# Replacements in a nanobody against UPF0223 protein H1Z91_10450

Target, UPF0223 protein H1Z91_10450 from Bacillota (possibly one domain of it): MQEYQYPLDLDWTTDEMVIVMKMWEDLERANEKGINNEAFLKTYQQFKTVVKSIGEEKRLGREFEKASGYSLYRTVQQAKKNPNKNLRMNG

Starting nanobody (VHH): QLQLVESGGGLVQAGGSMRLSCAASGSESSLMSGWHRQAPGKQRELVAAILERTTAYDDSVKGRFTISRDNTKNTVYLQMNSLKVEDTAVYYCARLLDVGDEWDYWGQGTQVTVSS

Folding the sequences together gives this model.
């Protein structure tokens, strides 16, 4: 696995930064080793409190996917289908 | 209490590399670690942060700087490559122990000077 260098937004507070970085961490986990779907969706809901605009969410998701190959959108959609299962997008 | 000590700063020519270290005295776990810098006449700005393993960078250093952590040494590093004169600043490490509004602990800083 390659290390991905994700952007910081200096307008984020420390709390907001943790929330956003947790989203990326759980998205990586979902696409690599797997993660509980309910936990992933909880992280996603927190992420939406910081990144409130659908346009901004899509922009950040595309940047993450360019860097990592992992899709925020597709991972969220898969987690919603089976909320009581563990999610592993590539396995 | 947690005390943070930066080391590794100094003088380096543009294009060069430097590795900063931030050792913590204490056994407390950090939720997030970060490196900030303050250039002369400017406000302190965050340049890199690390959560569990996920890292994030300001656009001005992306591709050139890498933050990492060695939990066995309770130490956080900043590898700085392709240094530019604009990277000249005092570099501070910081730790956030738990969810809060601000960083909980700061180091005293280490000077990095990049000459052309």
């Amino acid at each position: 696995m390659q290390e991905y260098q994700y952007p910081l937004d200096l307008d984020w507070t420390t709390d907001e930064m943790v929330i956003v970085m947790k989203m990326w961490e759980d998205l990586e986990r979902a696409n690599e080793k797997g993660i509980n779907n309910e936990a992933f969706l909880k992280t996603y809901q927190q992420f939406k409190t910081v990144v409130k605009s659908i346009g901004e969410e899509k922009r950040l998701g595309r940047e993450f996917e360019k860097a990592s190959g992992y899709s925020l959108y597709r991972t969220v959609q898969q987690a919603k289908k089976n909320p009581n299962k563990n999610l592993r997008m590539n396995g | 209490q947690l005390q943070l000590v930066e080391s590794g700063g100094g003088l380096v020519q543009a294009g060069g590399s430097m590795r900063l270290s931030c050792a913590a005295s204490g056994s407390e776990s950090s939720l997030m670690s970060g490196w900030h810098r303050q250039a002369p006449g400017k406000q302190r700005e965050l340049v890199a942060a690390i959560l569990e393993r996920t890292t994030a960078y300001d656009d001005s250093v992306k591709g050139r700087f890498t933050i990492s952590r060695d939990n066995t040494k309770n130490t956080v590093y900043l590898q700085m490559n392709s240094l530019k004169v604009e990277d000249t600043a005092v570099y501070y490490c910081a730790r956030l122990l738990d969810v809060g509004d601000e960083w909980d602990y700061w180091g005293q800083g280490t000077q990095v000077t990049v000459s052309s």

The site combines a loop near the target's N-terminus, including Y4 to L8, with a helical surface from T14 to E32. That surface has a hydrophobic middle (M17, V18, M21), flanked by acidic D15 at one end and E25, E28 and E32 at the other. The starting binder lays CDR2 along the loop and across the helical surface, while CDR1 meets target M17 and V18, and CDR3 reaches target T14 and D15.

All structures and outcomes here are computed predictions, and none has been confirmed by experiment. Numbering is sequential along each chain and follows no antibody scheme. Each candidate is built on and compared with the baseline, the best design so far.

## R53S

Introducing R53S into the binder leaves its predicted affinity about the same. In CDR2, R53 forms salt bridges with target E28 and E32 and a backbone hydrogen bond to E25, whereas serine only grazes E25. The salt bridges apparently add little, perhaps because water competes for the charged groups. The baseline keeps R53.

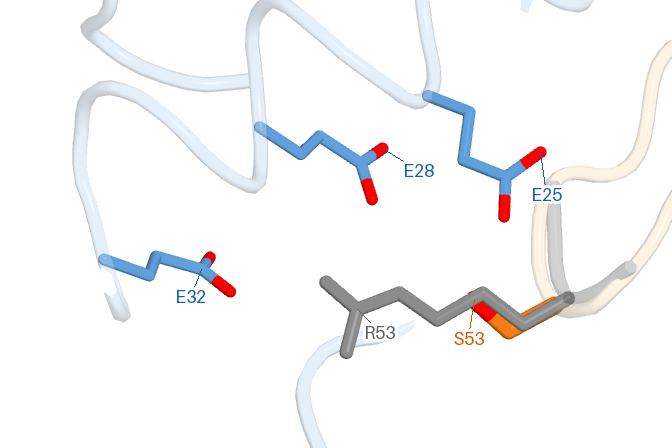
R53S beside target E25, E28 and E32, with the old side chain gray, the new one orange and target residues blue. In every panel, a dashed line is a polar contact in that particular model; a bond that most other predictions lack is treated as absent in the text.

## A56E/E102V

Predicted affinity following A56E/E102V falls far below that of the baseline. A56 in CDR2 rests against target L8 and M21, while E102 in CDR3 hardly reaches target T14. The candidate has no reliable modelled position on the target. A carboxylate among hydrophobic side chains is a plausible cause, though the two replacements cannot be separated. Neither is kept.

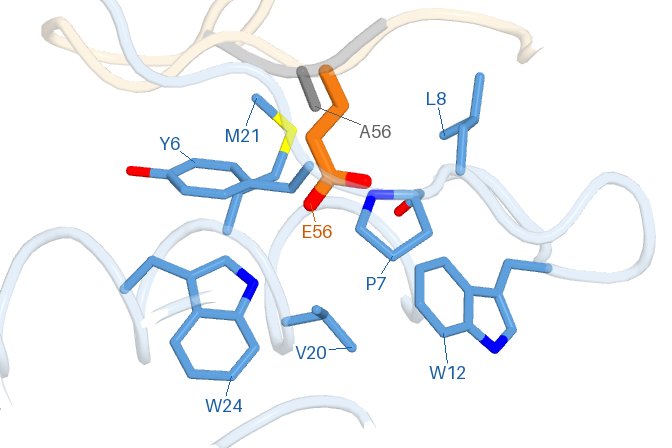
A56E among target Y6, L8, W12, M21 and W24.

## D58K/E102M

Relative to the baseline, D58K/E102M is predicted to bind worse and is set aside. D58 in CDR2 only brushes target L8 and L10, and binder E102 is similarly peripheral. The pair removes two negative charges and adds a positive one, but its placement is uncertain, and the faint original contacts do not explain the loss.

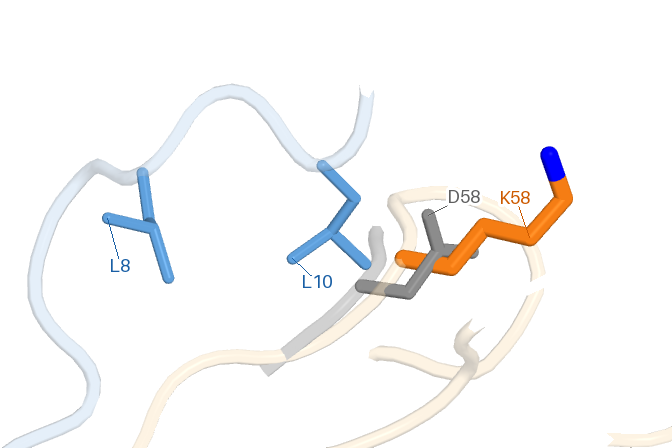
D58K near target L8 and L10.

## L31D/A49S

The L31D/A49S candidate is expected to be less able to bind the target. In the baseline, L31 of CDR1 lies against target V18, and A49 of CDR2 against target M21. No dependable new contacts emerge. Both replacements bring polar groups to the hydrophobic patch, so either might shed water without gaining a partner. The baseline stands.

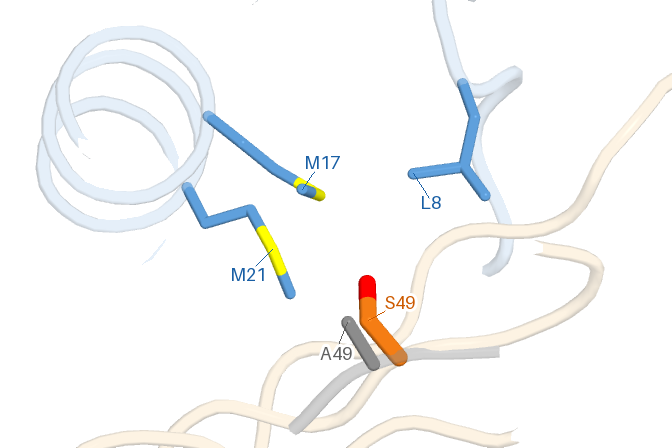
A49S with target L8, M17 and M21.

## L31I/A56S

If the binder carries L31I/A56S, it is predicted to bind less strongly. Isoleucine keeps position 31 hydrophobic but branches closer to the backbone, which could alter the fit on target V18. Serine adds a hydroxyl where alanine meets target L8 and M21. With no trustworthy bound arrangement, either explanation remains open, and both replacements are dropped.

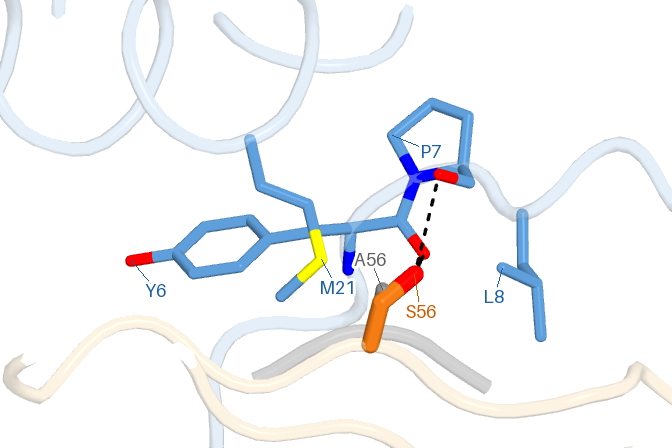
A56S with target Y6, P7, L8 and M21.

## L51E/A56V

Introducing L51E/A56V sharply decreases predicted affinity. L51 in CDR2 spans target V18, M21, K22 and E25. Glutamate there would put a charge on the hydrophobic patch and near the acidic E25, while valine at 56 could crowd target L8 and M21. These are inferences from the old contacts, since the candidate cannot be placed reliably. It is not carried forward.

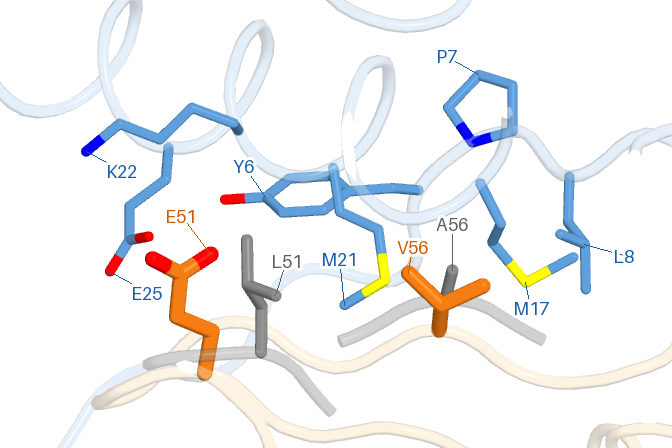
L51E and A56V with target Y6, L8, M17, M21, K22 and E25.

## A56G/E102D

With the baseline as reference, computed affinity decreases following A56G/E102D. Glycine removes the methyl group facing target L8 and M21 and loosens the backbone, while aspartate shortens a side chain that scarcely meets target T14. The new interface is unresolved, so the loss cannot be assigned to either replacement. The baseline is unchanged.

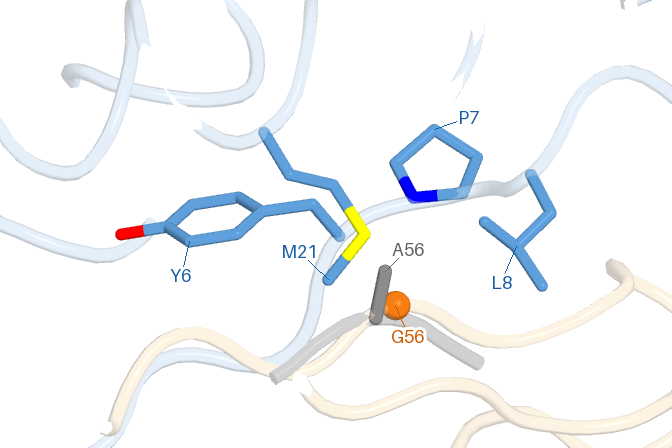
A56G beside target Y6, P7, L8 and M21.

## A49W

Relative to the baseline, A49W is predicted to bind far worse. Binder A49 sits directly against target M21, and the tryptophan candidate finds no convincing position on the target. This single replacement suggests that the space holds a methyl group but has no room for an indole ring. Alanine stays.

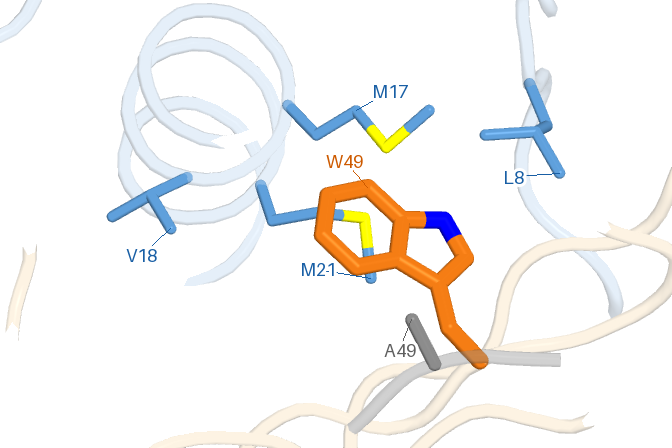
A49W among target L8, M17, V18 and M21.

## T55A/D101S

The T55A/D101S candidate is expected to be better able to bind the target and becomes the baseline. In CDR2, T55 hydrogen-bonds to the backbone of target Y4, whereas A55 pairs its own backbone with that of target Y6. This extends the main-chain pairing that binder Y57 makes with the loop.

In CDR3, S101 keeps the backbone hydrogen bond to target T14 and removes a negative charge close to target D15. Better pairing, less repulsion or both may account for the gain.

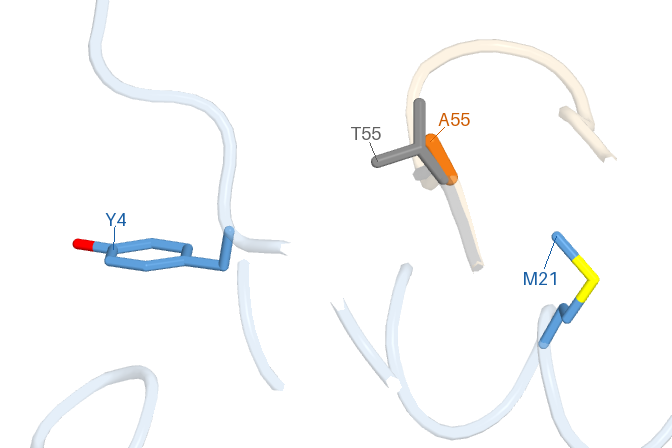
T55A with target Y4 and M21.

## E52R/D58S

If the binder takes E52R/D58S, it is predicted to bind more strongly. Binder E52 makes a backbone hydrogen bond to target E25, while R52 forms a salt bridge with it, despite coming close to the positive target K22. Position 58 stays at the fringe of target L8 and L10.

Elsewhere, framework T66 gains a hydrogen bond to target Q5 and CDR3 V99 settles on target V18, while binder R53 and T54 lose backbone hydrogen bonds to E25. The charge reversal is a plausible contributor, but it is not tested alone. Both replacements enter the baseline.

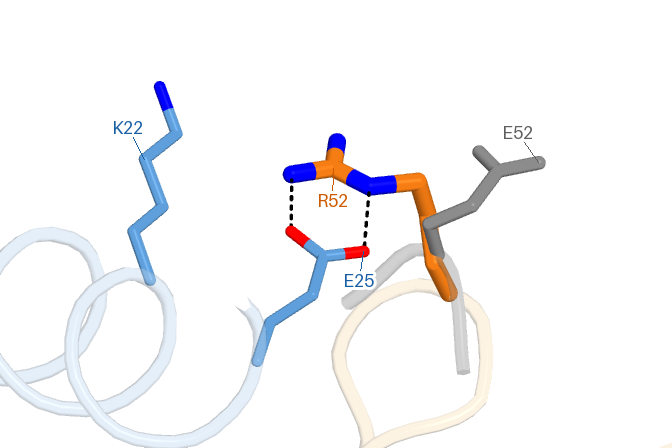
E52R beside target K22 and E25.

## W103N

Introducing W103N greatly decreases predicted affinity. W103 in CDR3 leans on target T14, and with asparagine the complex is no longer modelled with confidence. That contact alone hardly explains so large a loss, so the ring may also support the shape of CDR3. Tryptophan is retained.

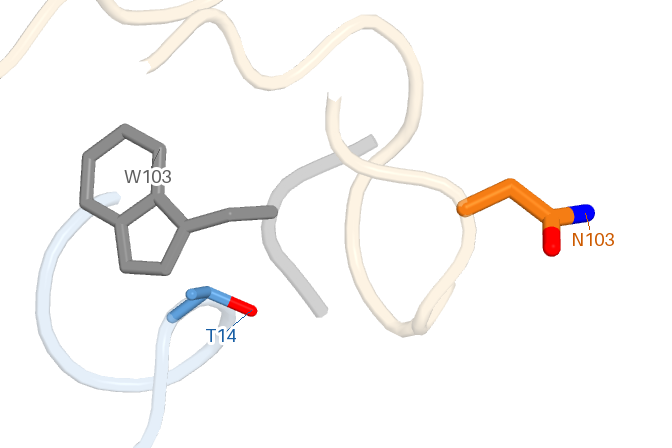
W103N near target T14, with the candidate laid onto the baseline's pose.

## A55W

Modelled affinity following A55W drops steeply from the baseline. Binder A55 bonds to target Y6 backbone to backbone, and the candidate has no well-defined binding position. Tryptophan has the same main-chain groups, so its bulk probably prevents the close approach that pairing requires. A55 is kept.

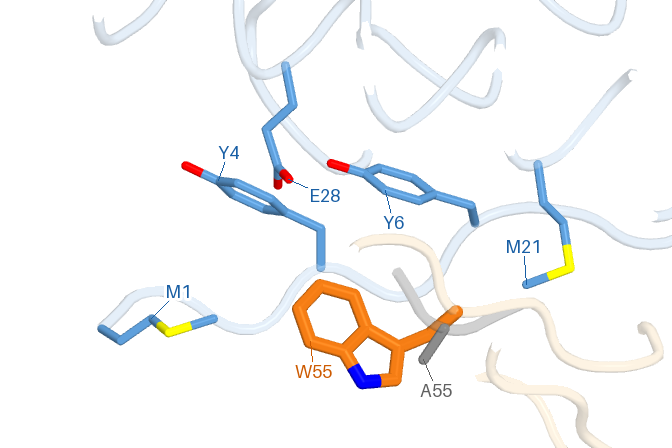
A55W laid onto the baseline's pose, with target M1, Y4, Y6, M21 and E28.

## L51F/E102Y

Relative to the baseline, L51F/E102Y is predicted to bind worse. F51 keeps leucine's contacts with target V18 and M21 and adds K22, while Y102 turns a glancing contact with target T14 into a backbone hydrogen bond. Binder M32 also reaches T14 and binder G100 gains backbone hydrogen bonds with target T14 and D15, but binder V99 leaves target V18.

The added contacts do not explain the decline, though either ring might shift the binder into a poorer overall fit. Neither replacement is kept.

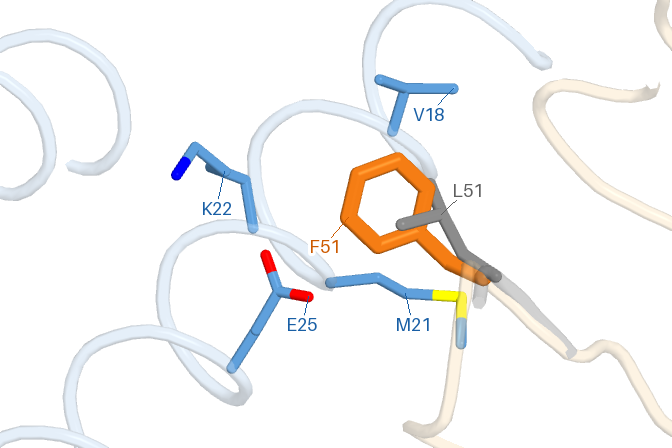
L51F against target V18, M21, K22 and E25.

## V99M

The V99M candidate is expected to be about as able to bind as the baseline. Valine in CDR3 touches target V18, and the longer methionine also reaches D15 and I19. Meanwhile, binder R52 comes near the like-charged target R29, and binder R53 loses contact with target M1. These changes may offset one another or simply matter little. V99 stays.

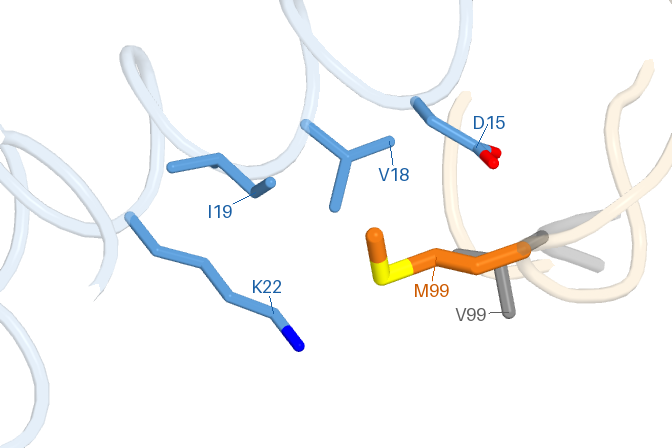
V99M with target D15, V18, I19 and K22.

## T54I

If the binder is given T54I, it is predicted to bind more strongly. Threonine in CDR2 rests on target Y6, whereas isoleucine contacts Y6, M21, W24, E25 and E28, although binder A56 loses its contact with M21. Isoleucine keeps threonine's branching and trades the hydroxyl for more hydrocarbon, which probably fills the space between the target's loop and helix. T54I joins the baseline.

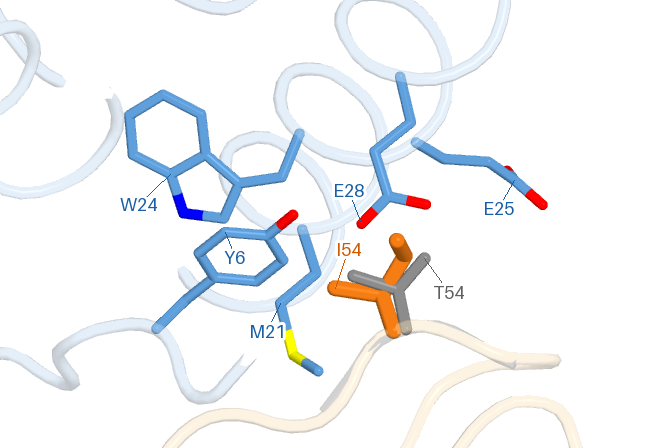
T54I among target Y6, M21, W24, E25 and E28.

## L51F/Y57H

Introducing L51F/Y57H decreases predicted affinity. F51 meets target V18, M21 and K22, just as leucine does here. H57 still lies on target Q5 and adds a hydrogen bond to it, but keeps backbone pairing only with Y6, losing L8. Binder M32 and S58 gain contacts with target T14 and L10, while binder A49 and V99 lose theirs with target M21 and V18.

Reduced loop pairing may contribute. Both L51F candidates also lose the V99 contact, hinting that phenylalanine disturbs nearby packing, though it is never tested alone. The baseline holds.

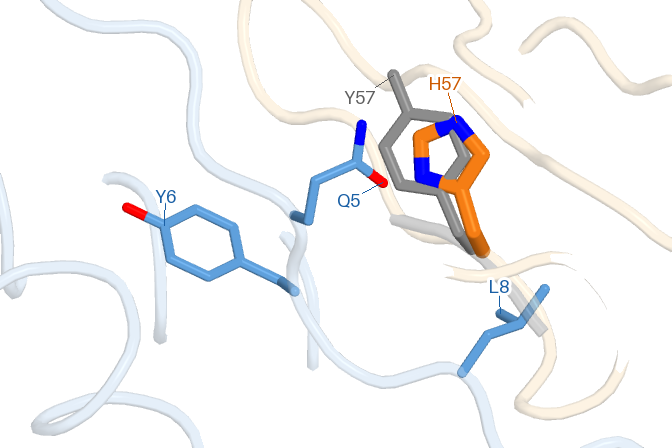
Y57H alongside target Q5, Y6 and L8.

## R53S/A56G

Predicted affinity is roughly maintained following R53S/A56G. S53 gives up arginine's salt bridge with target E28 and makes no consistent contact. A56 lies against target Y6 and L8, whereas glycine only skims these and M21. R53 again looks dispensable, and glycine at 56 appears tolerable in this setting. Neither replacement is adopted.

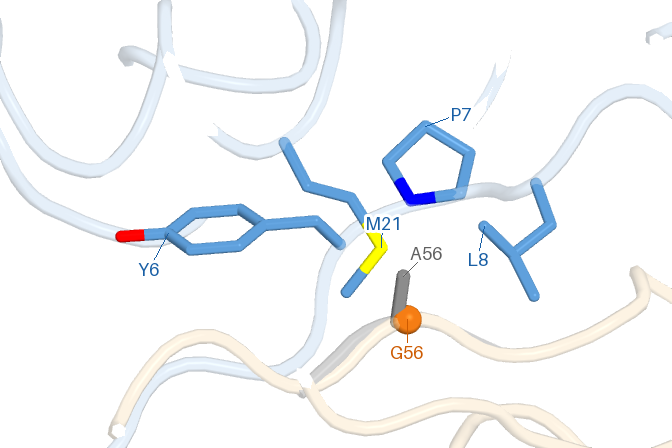
A56G with target Y6, P7, L8 and M21.

## T55A/D101S, E52R/D58S and T54I together

The best design carries E52R/T54I/T55A/D58S/D101S. It is predicted to bind far better than the starting nanobody, and its interface is modelled with confidence.

Final sequence: QLQLVESGGGLVQAGGSMRLSCAASGSESSLMSGWHRQAPGKQRELVAAILRRIAAYSDSVKGRFTISRDNTKNTVYLQMNSLKVEDTAVYYCARLLDVGSEWDYWGQGTQVTVSS

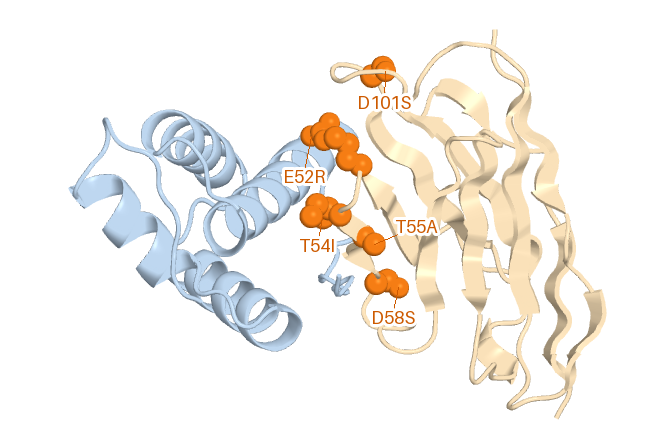
The whole final complex, with the target pale blue, the binder pale orange and the side chains that differ from the start as orange spheres.

## What this target wants from a binder

The predictions favor a CDR2 that pairs with the target's loop while covering the hydrophobic middle of the helical surface. Binder A55 and Y57 supply backbone bonds to target Y6 and L8, and a branched hydrophobic residue at 54 reaches between target Y6, M21 and W24. T54I is the only gain traced to a single replacement.

Around this core, the predictions favor small side chains at binder positions 49, 55 and 56, leucine at 31 and 51, and tryptophan at 103. They also favor designs without acidic residues facing target E25 and D15, with arginine at 52 and serine at 101, although each arrives with a second replacement. The salt bridges of binder R53 and a longer side chain at 99 bring no clear benefit.

The clearest things to avoid are tryptophan at 49 or 55 and asparagine in place of W103. Paired replacements also argue, less directly, against acidic side chains at 31, 51 or 56, phenylalanine at 51, and anything larger than alanine at 56.